Design review of a minibinder against a FeoA-like protein

The target is the ferrous iron transporter FeoA-like domain-containing protein.

Target sequence: MDLTSLQKGQQAKVKGIKEGCPYEIKQRLLDLGFVHGAAIRIQNISPLGDPIAYEIHRTLICLRKEDALYVGIEIKEGNKDDK

Starting binder sequence: GISAEEAYDRLWAAAVAEENPEIGNVVFLGKGLRPLFESPEEIREMVRFVRENRALVEELFRIAREAREKGSEKLREEALRFAARLMEKFRASQ

Folding the sequences together gives this model.
């Protein structure tokens, strides 16, 4: 599953960058901290539904869905408000 | 010039930053992970603009929300044009 499947209130971990991601986009995502095991959650959703602001590594990162779809995730069970 | 979509994205990003002052590190990206802002100072100026023009910015977001809820391309285009006009006001205030 990818980051665009995450819903507000859910906690997830990054699994990695999906195959087919262009090299430049992959490198930028890795530089931003989208690495295996990184905890991620939604902070805000645009009124238009895209883009979405995510919190990762105590940083607020705004992404468009076309870029977020390259990030593989695993949804965590349990507390949804964990920082 | 920036596109109306980029104007909307910048206004929304600034509104999110204004609402979350406790988050000290923010990175706002457009399509292809291109930076939306050229500098932290530009972000601060836009946040101040959003604060000073809250009623207009809230109206923009109400229109945008309605557009999404109704699936209306006409309302979406109206919201984007409104964002472009607000961005012109921002630039005039600099």
């Amino acid at each position: 599953m990818d980051l665009t499947s995450l819903q507000k209130g859910q906690q997830a971990k990054v699994k990695g960058i999906k195959e087919g991601c262009p090299y430049e986009i992959k490198q930028r995502l890795l530089d931003l901290g989208f690495v295996h095991g990184a905890a991620i959650r939604i902070q805000n959703i645009s009124p238009l539904g895209d883009p979405i602001a995510y919190e990762i590594h105590r940083t607020l990162i705004c992404l468009r869905k076309e870029d977020a779809l390259y990030v593989g995730i695993e949804i965590k069970e349990g507390n949804k408000d964990d920082k | 010039g920036i596109s109306a979509e980029e104007a909307y994205d910048r206004l929304w990003a600034a509104a999110v930053a204004e609402e979350n002052p406790e988050i000290g590190n923010v990175v706002f990206l457009g399509k292809g992970l291109r930076p939306l802002f050229e500098s932290p100072e530009e972000i601060r100026e836009m946040v101040r603009f959003v604060r000073e023009n809250r009623a207009l910015v809230e109206e923009l977001f109400r229109i945008a929300r309605e557009a999404r809820e109704k699936g209306s391309e006409k309302l979406r285009e109206e919201a984007l044009r409104f964002a472009a006009r607000l961005m012109e006001k921002f630039r005039a205030s600099q």

Every structure and every effect on binding described here comes from computation, not experiment.

1. The R68L mutant is predicted to keep the affinity of its parent, the starting design. In binder helix 2, R68 lies against target L48 and G49, whereas leucine reaches only L48. The positive charge appears to add little beside this uncharged stretch of loop. The parent stays, as it does whenever a mutant fails to improve on it.

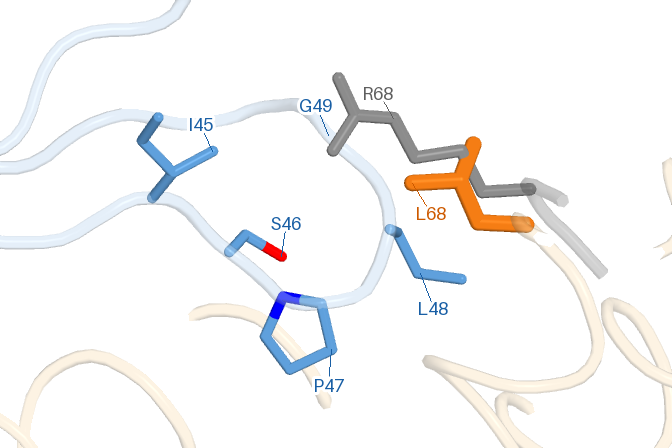
R68L beside target S46, P47, L48 and G49, with the old side chain in gray, the new one in orange and target residues in blue. Each close-up shows one of several predicted models, with close polar atoms joined by dashes; only those that persist from model to model count as bonds in the text.

2. With G32D and F61Y installed, the binder is expected to be about equivalent to the parent. Binder loop position 32 keeps its backbone hydrogen bond to target R28 but loses the one to D67, and binder L29 loses its backbone bond to target C62. In helix 2, tyrosine rests on target P47 as phenylalanine does. The losses may be minor or offset by new packing from binder Y8 and A64.

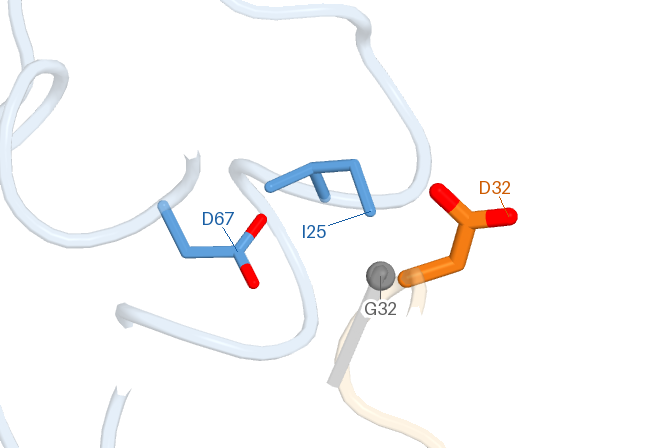
G32D with target I25 and D67.

3. Consider W12T. Relative to the parent, predicted affinity falls sharply. W12, in binder helix 1, covers target N44, I45, S46, P51, I52, A53 and C62, while threonine reaches only S46. A small polar side chain probably cannot replace the broad indole ring across these strand and loop residues, even with some new packing nearby.

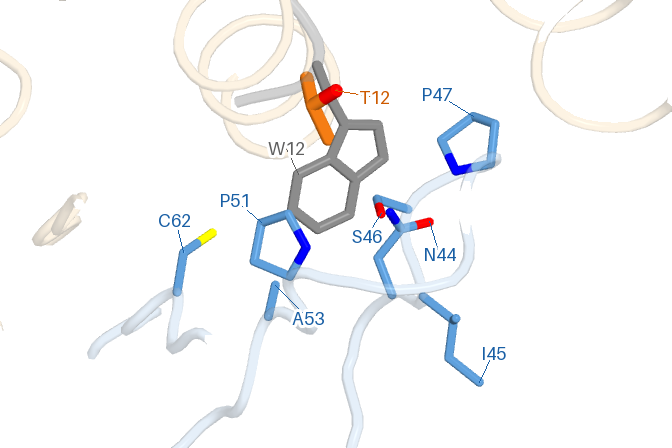
W12T among target N44, I45, S46, P51, A53 and C62.

4. The mutant combining V26T, R68V and R76P is modelled to be about as good a binder as the parent. Threonine, similar in shape to valine, keeps binder position 26 against target L60, and V68 still meets target L48. Binder R76, in helix 3, only grazes L48, so proline has little contact to lose. Around target S46 to L48, binder Y8 and F61 lose contacts while A64 and R65 gain them, perhaps an even trade.

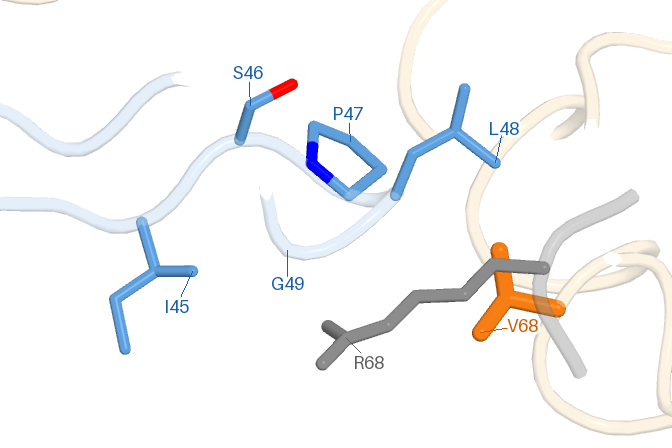
R68V beside target S46, P47, L48 and G49.

5. Following L29Y, the complex is predicted to be about as stable as the parent's. This binder loop residue keeps its backbone hydrogen bond with target C62, an interaction that needs no particular side chain. The ring adds contact with target L32, to no evident benefit.

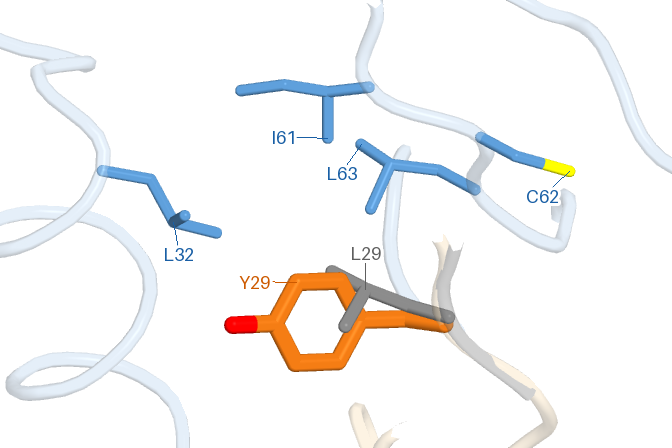
L29Y with target L32, I61, C62 and L63.

6. Next to the parent, the mutant with E19R and L29M is computed to bind about equally well. Binder E19, in helix 1, only brushes target N44, and arginine finds no lasting partner. Methionine keeps the backbone bond with target C62 and reaches target L32 and L63. As with tyrosine, extra hydrophobic contact from this position seems to buy little.

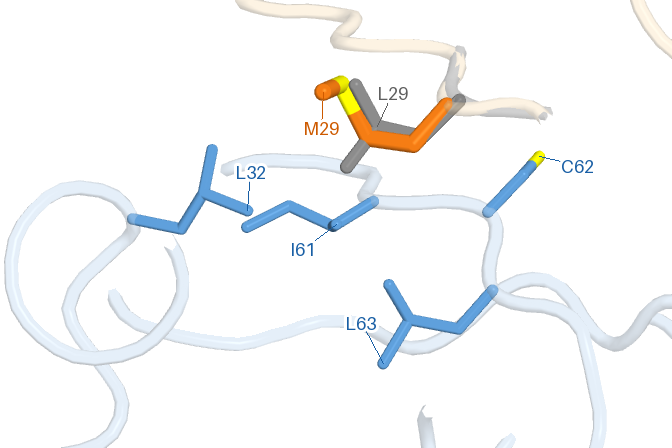
L29M with target L32, I61, C62 and L63.

7. The mutant carrying K31A, L33I and F61V is predicted to lose affinity. Alanine gives up most of the contact that binder K31 makes with target R64 and E66. Binder I33 still sits among target I25, R28, L29 and D67, but without the backbone hydrogen bonds to R28 and D67, possibly because branching near the backbone shifts the loop. Binder V61 stays on target P47. The cost cannot be assigned to any one change.

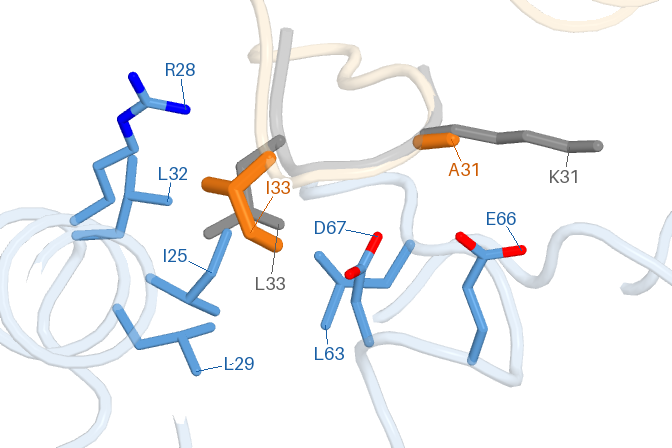
L33I and K31A with target I25, R28, L29, E66 and D67.

8. With I23V installed, the binder is expected to match the parent. The shorter side chain still reaches from the binder loop to target L60, which suggests that either aliphatic residue serves. Nearby, binder N25 loses its hydrogen bond to target T59 at no apparent cost.

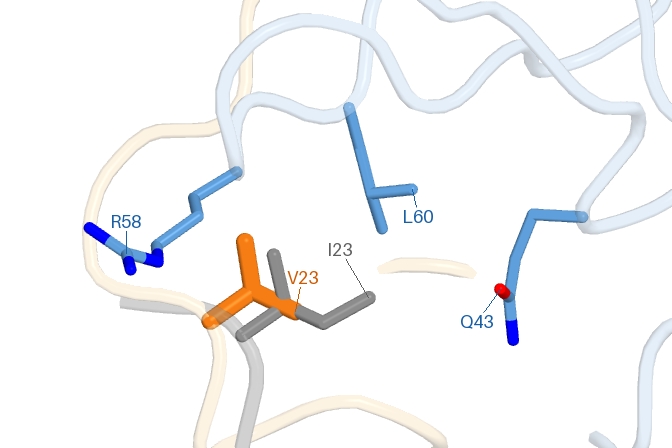
I23V near target Q43, R58 and L60.

9. Consider W12T together with V27F. Predicted affinity is lower than the parent's. Threonine again retains only target S46 from the tryptophan's patch. Binder F27 keeps the backbone bonds with target L60 and C62 and lays its ring against target L32, T59 and I61. The loss is milder than with W12T alone, so filling this largely hydrophobic surface may compensate in part.

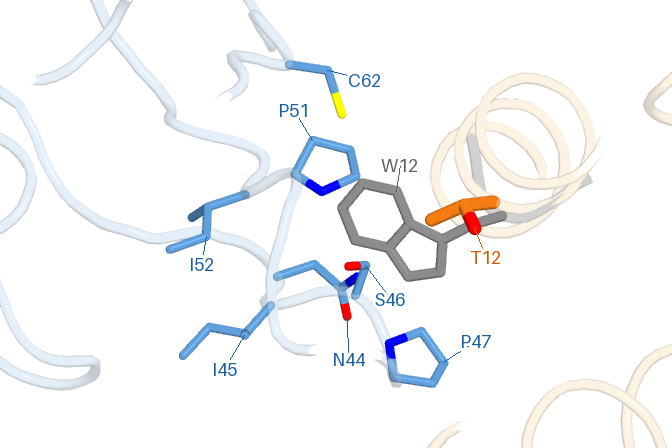
W12T among target N44, I45, S46, P51, I52 and C62.

10. The R68S mutant is modelled to bind about as well as the parent. Serine only skims target P47 and L48, giving up arginine's packing against L48 and G49. Since leucine, valine and serine all appear in mutants that hold level, binder position 68 probably contributes little.

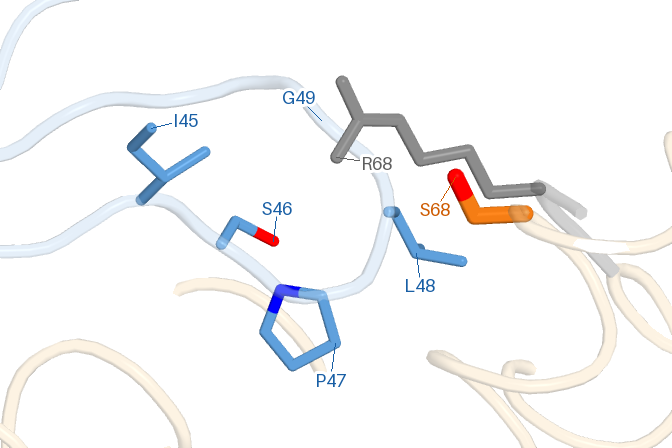
R68S beside target S46, P47, L48 and G49.

11. Following R34K and V50I, the complex is predicted to be more stable, and this mutant becomes the parent. Direct contacts do not explain the gain: binder loop residue 34 hardly meets target R28 in either form, and residue 50, in helix 2, has no persistent target contact. The effect may be indirect, since binder N20 gains a hydrogen bond to target N44 and binder V27 now touches target L32.

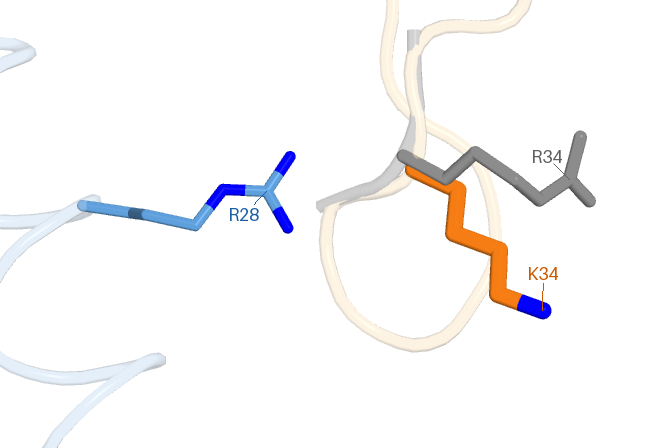
R34K with target R28.

12. Next to the new parent, the G24I mutant is computed to bind worse. Binder G24 has no stable contact, whereas isoleucine lies against target R58 and pairs with its backbone. Elsewhere, however, binder Y8, N20 and L33 lose hydrogen bonds to target L48, N44 and D67, respectively. Replacing the flexible glycine in this loop sequence may gain a local contact at the expense of the wider fit.

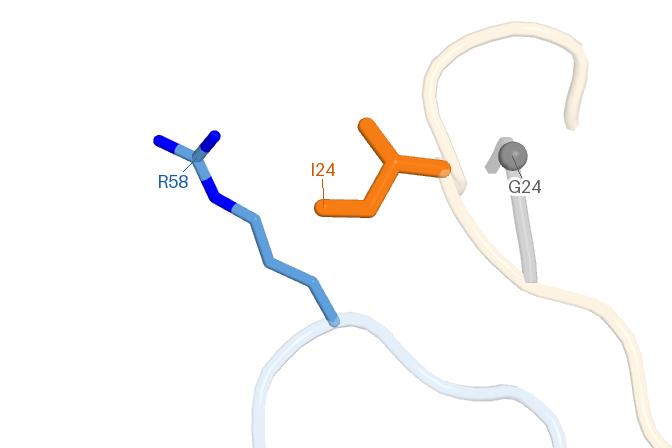
G24I with target R58.

13. The mutant with G24I, V26R and F28P is predicted to lose affinity. Binder I24 finds no steady partner, R26 meets target T59 where valine meets L60, and proline gives up the packing of F28 on target L60 and C62. Binder N25 also loses its contact with target T59 and its backbone bond with L60, and binder N20 its bond to target N44. The loop seems to peel partly away from the target strand.

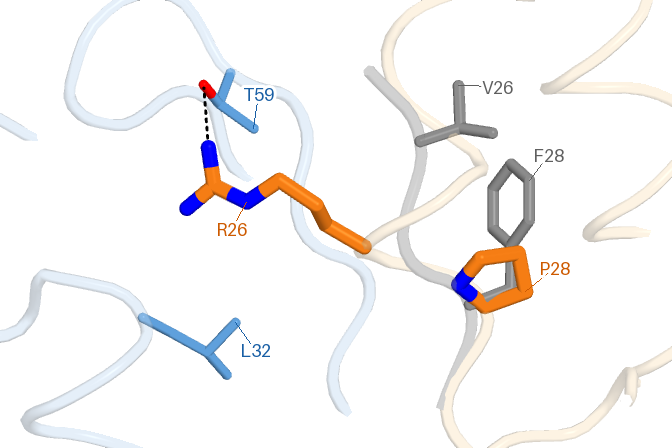
V26R and F28P near target L32 and T59, with the old binder laid onto the new pose.

14. With F28P alone installed, the binder is expected to be superior, and it becomes the parent. Phenylalanine lies on target L60 and C62, while proline scarcely reaches C62, so added contact at this position is not the explanation. Proline restricts the backbone and may favor a loop shape that seats the rest of the binder better. Binder V16 moves from target L60 to A53, and binder N20 settles against L60.

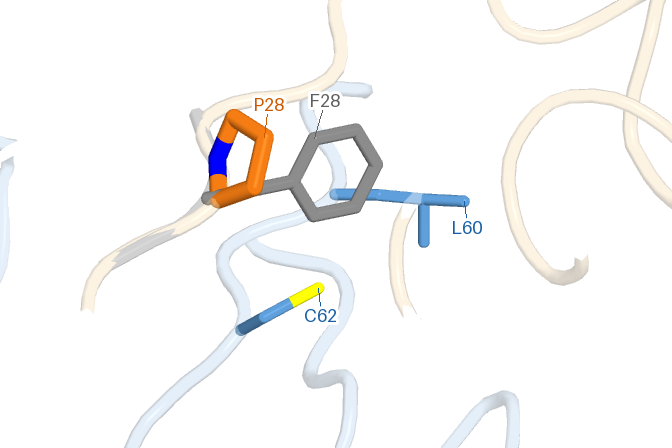
F28P with target L60 and C62.

15. Consider P28W. Relative to the parent, predicted affinity is greatly lowered. Tryptophan restores packing on target L60 and C62, but binder E19 and N20 lose hydrogen bonds to target N44, and binder V16 leaves target A53. Both aromatic residues fare worse than proline here, which suggests that a bulky ring displaces its neighbors, that proline's rigidity matters, or both.

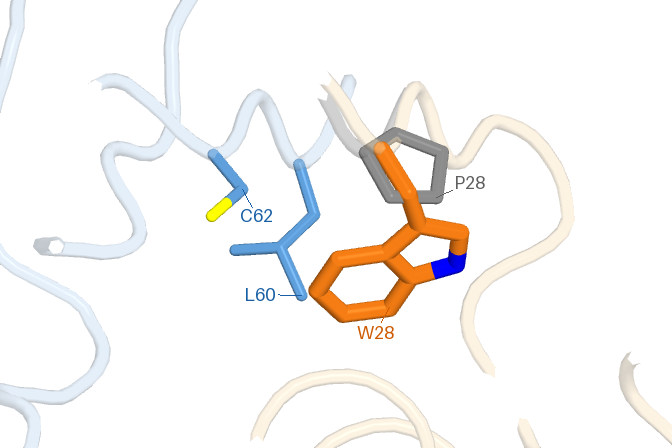
P28W with target L60 and C62.

16. The mutant combining G24I, N25I and V26R is modelled to be a better binder than the parent, and replaces it. The loop slips by one residue along the target strand. Binder I24 takes over the backbone bond with target L60 from position 25, and binder I25 lies on target L60 and C62. Binder R26 pairs with the backbone of target L60 and C62 and stretches over L32, T59 and I61. Only N25I separates this sequence from mutant 13, so it appears to make the other changes useful, probably by giving the shifted loop a hydrophobic side chain against target L60.

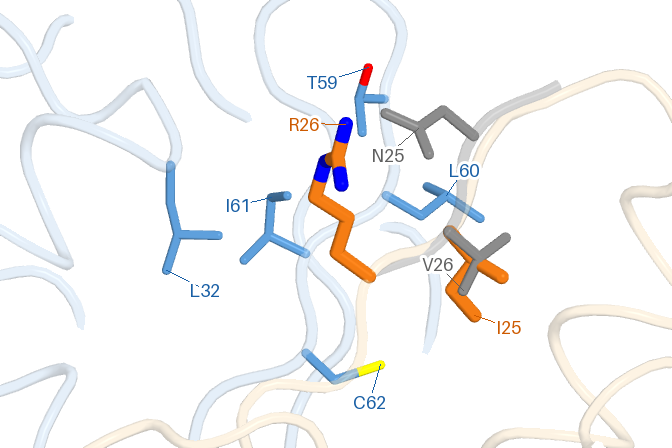
V26R and N25I with target L32, T59, L60, I61 and C62.

Mutant 16 is the best design overall. It carries G24I, N25I, V26R, F28P, R34K and V50I, and is predicted to bind far better than the starting design.

Final binder sequence: GISAEEAYDRLWAAAVAEENPEIIIRVPLGKGLKPLFESPEEIREMVRFIRENRALVEELFRIAREAREKGSEKLREEALRFAARLMEKFRASQ

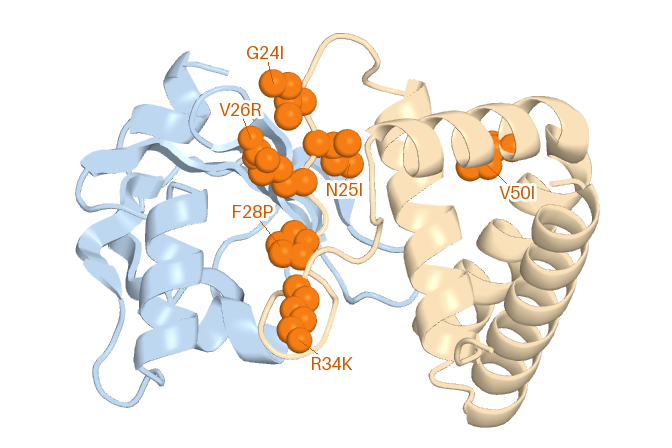
The whole final complex, with the target in pale blue, the binder in pale orange and side chains that differ from the start as orange spheres.

The predictions favor a large aromatic anchor, binder W12, on the target patch around N44, P51, A53 and C62. Beside it, binder Y8 hydrogen-bonds to target S46 and binder D9 forms a salt bridge with target R64, although neither is tested by substitution. They also favor a binder loop whose backbone pairs with target L60 and C62, with aliphatic residues at 23 to 25, a long side chain at 26 reaching target L32 and I61, and proline at 28. Binder L33 supplies a hydrophobic contact with target I25, R28 and L29, and binder K34 and I50 are best kept together, since their effects are not separated. Binder position 68 is tolerant, as is 29 before the loop shifts.

The predictions argue against a small polar residue at binder position 12, an aromatic ring at 28, the combination of K31A, L33I and F61V, and G24I, with or without V26R, unless N25I accompanies it. On this target, how the loop sits along the strand appears to matter more than how much surface any one of its side chains covers.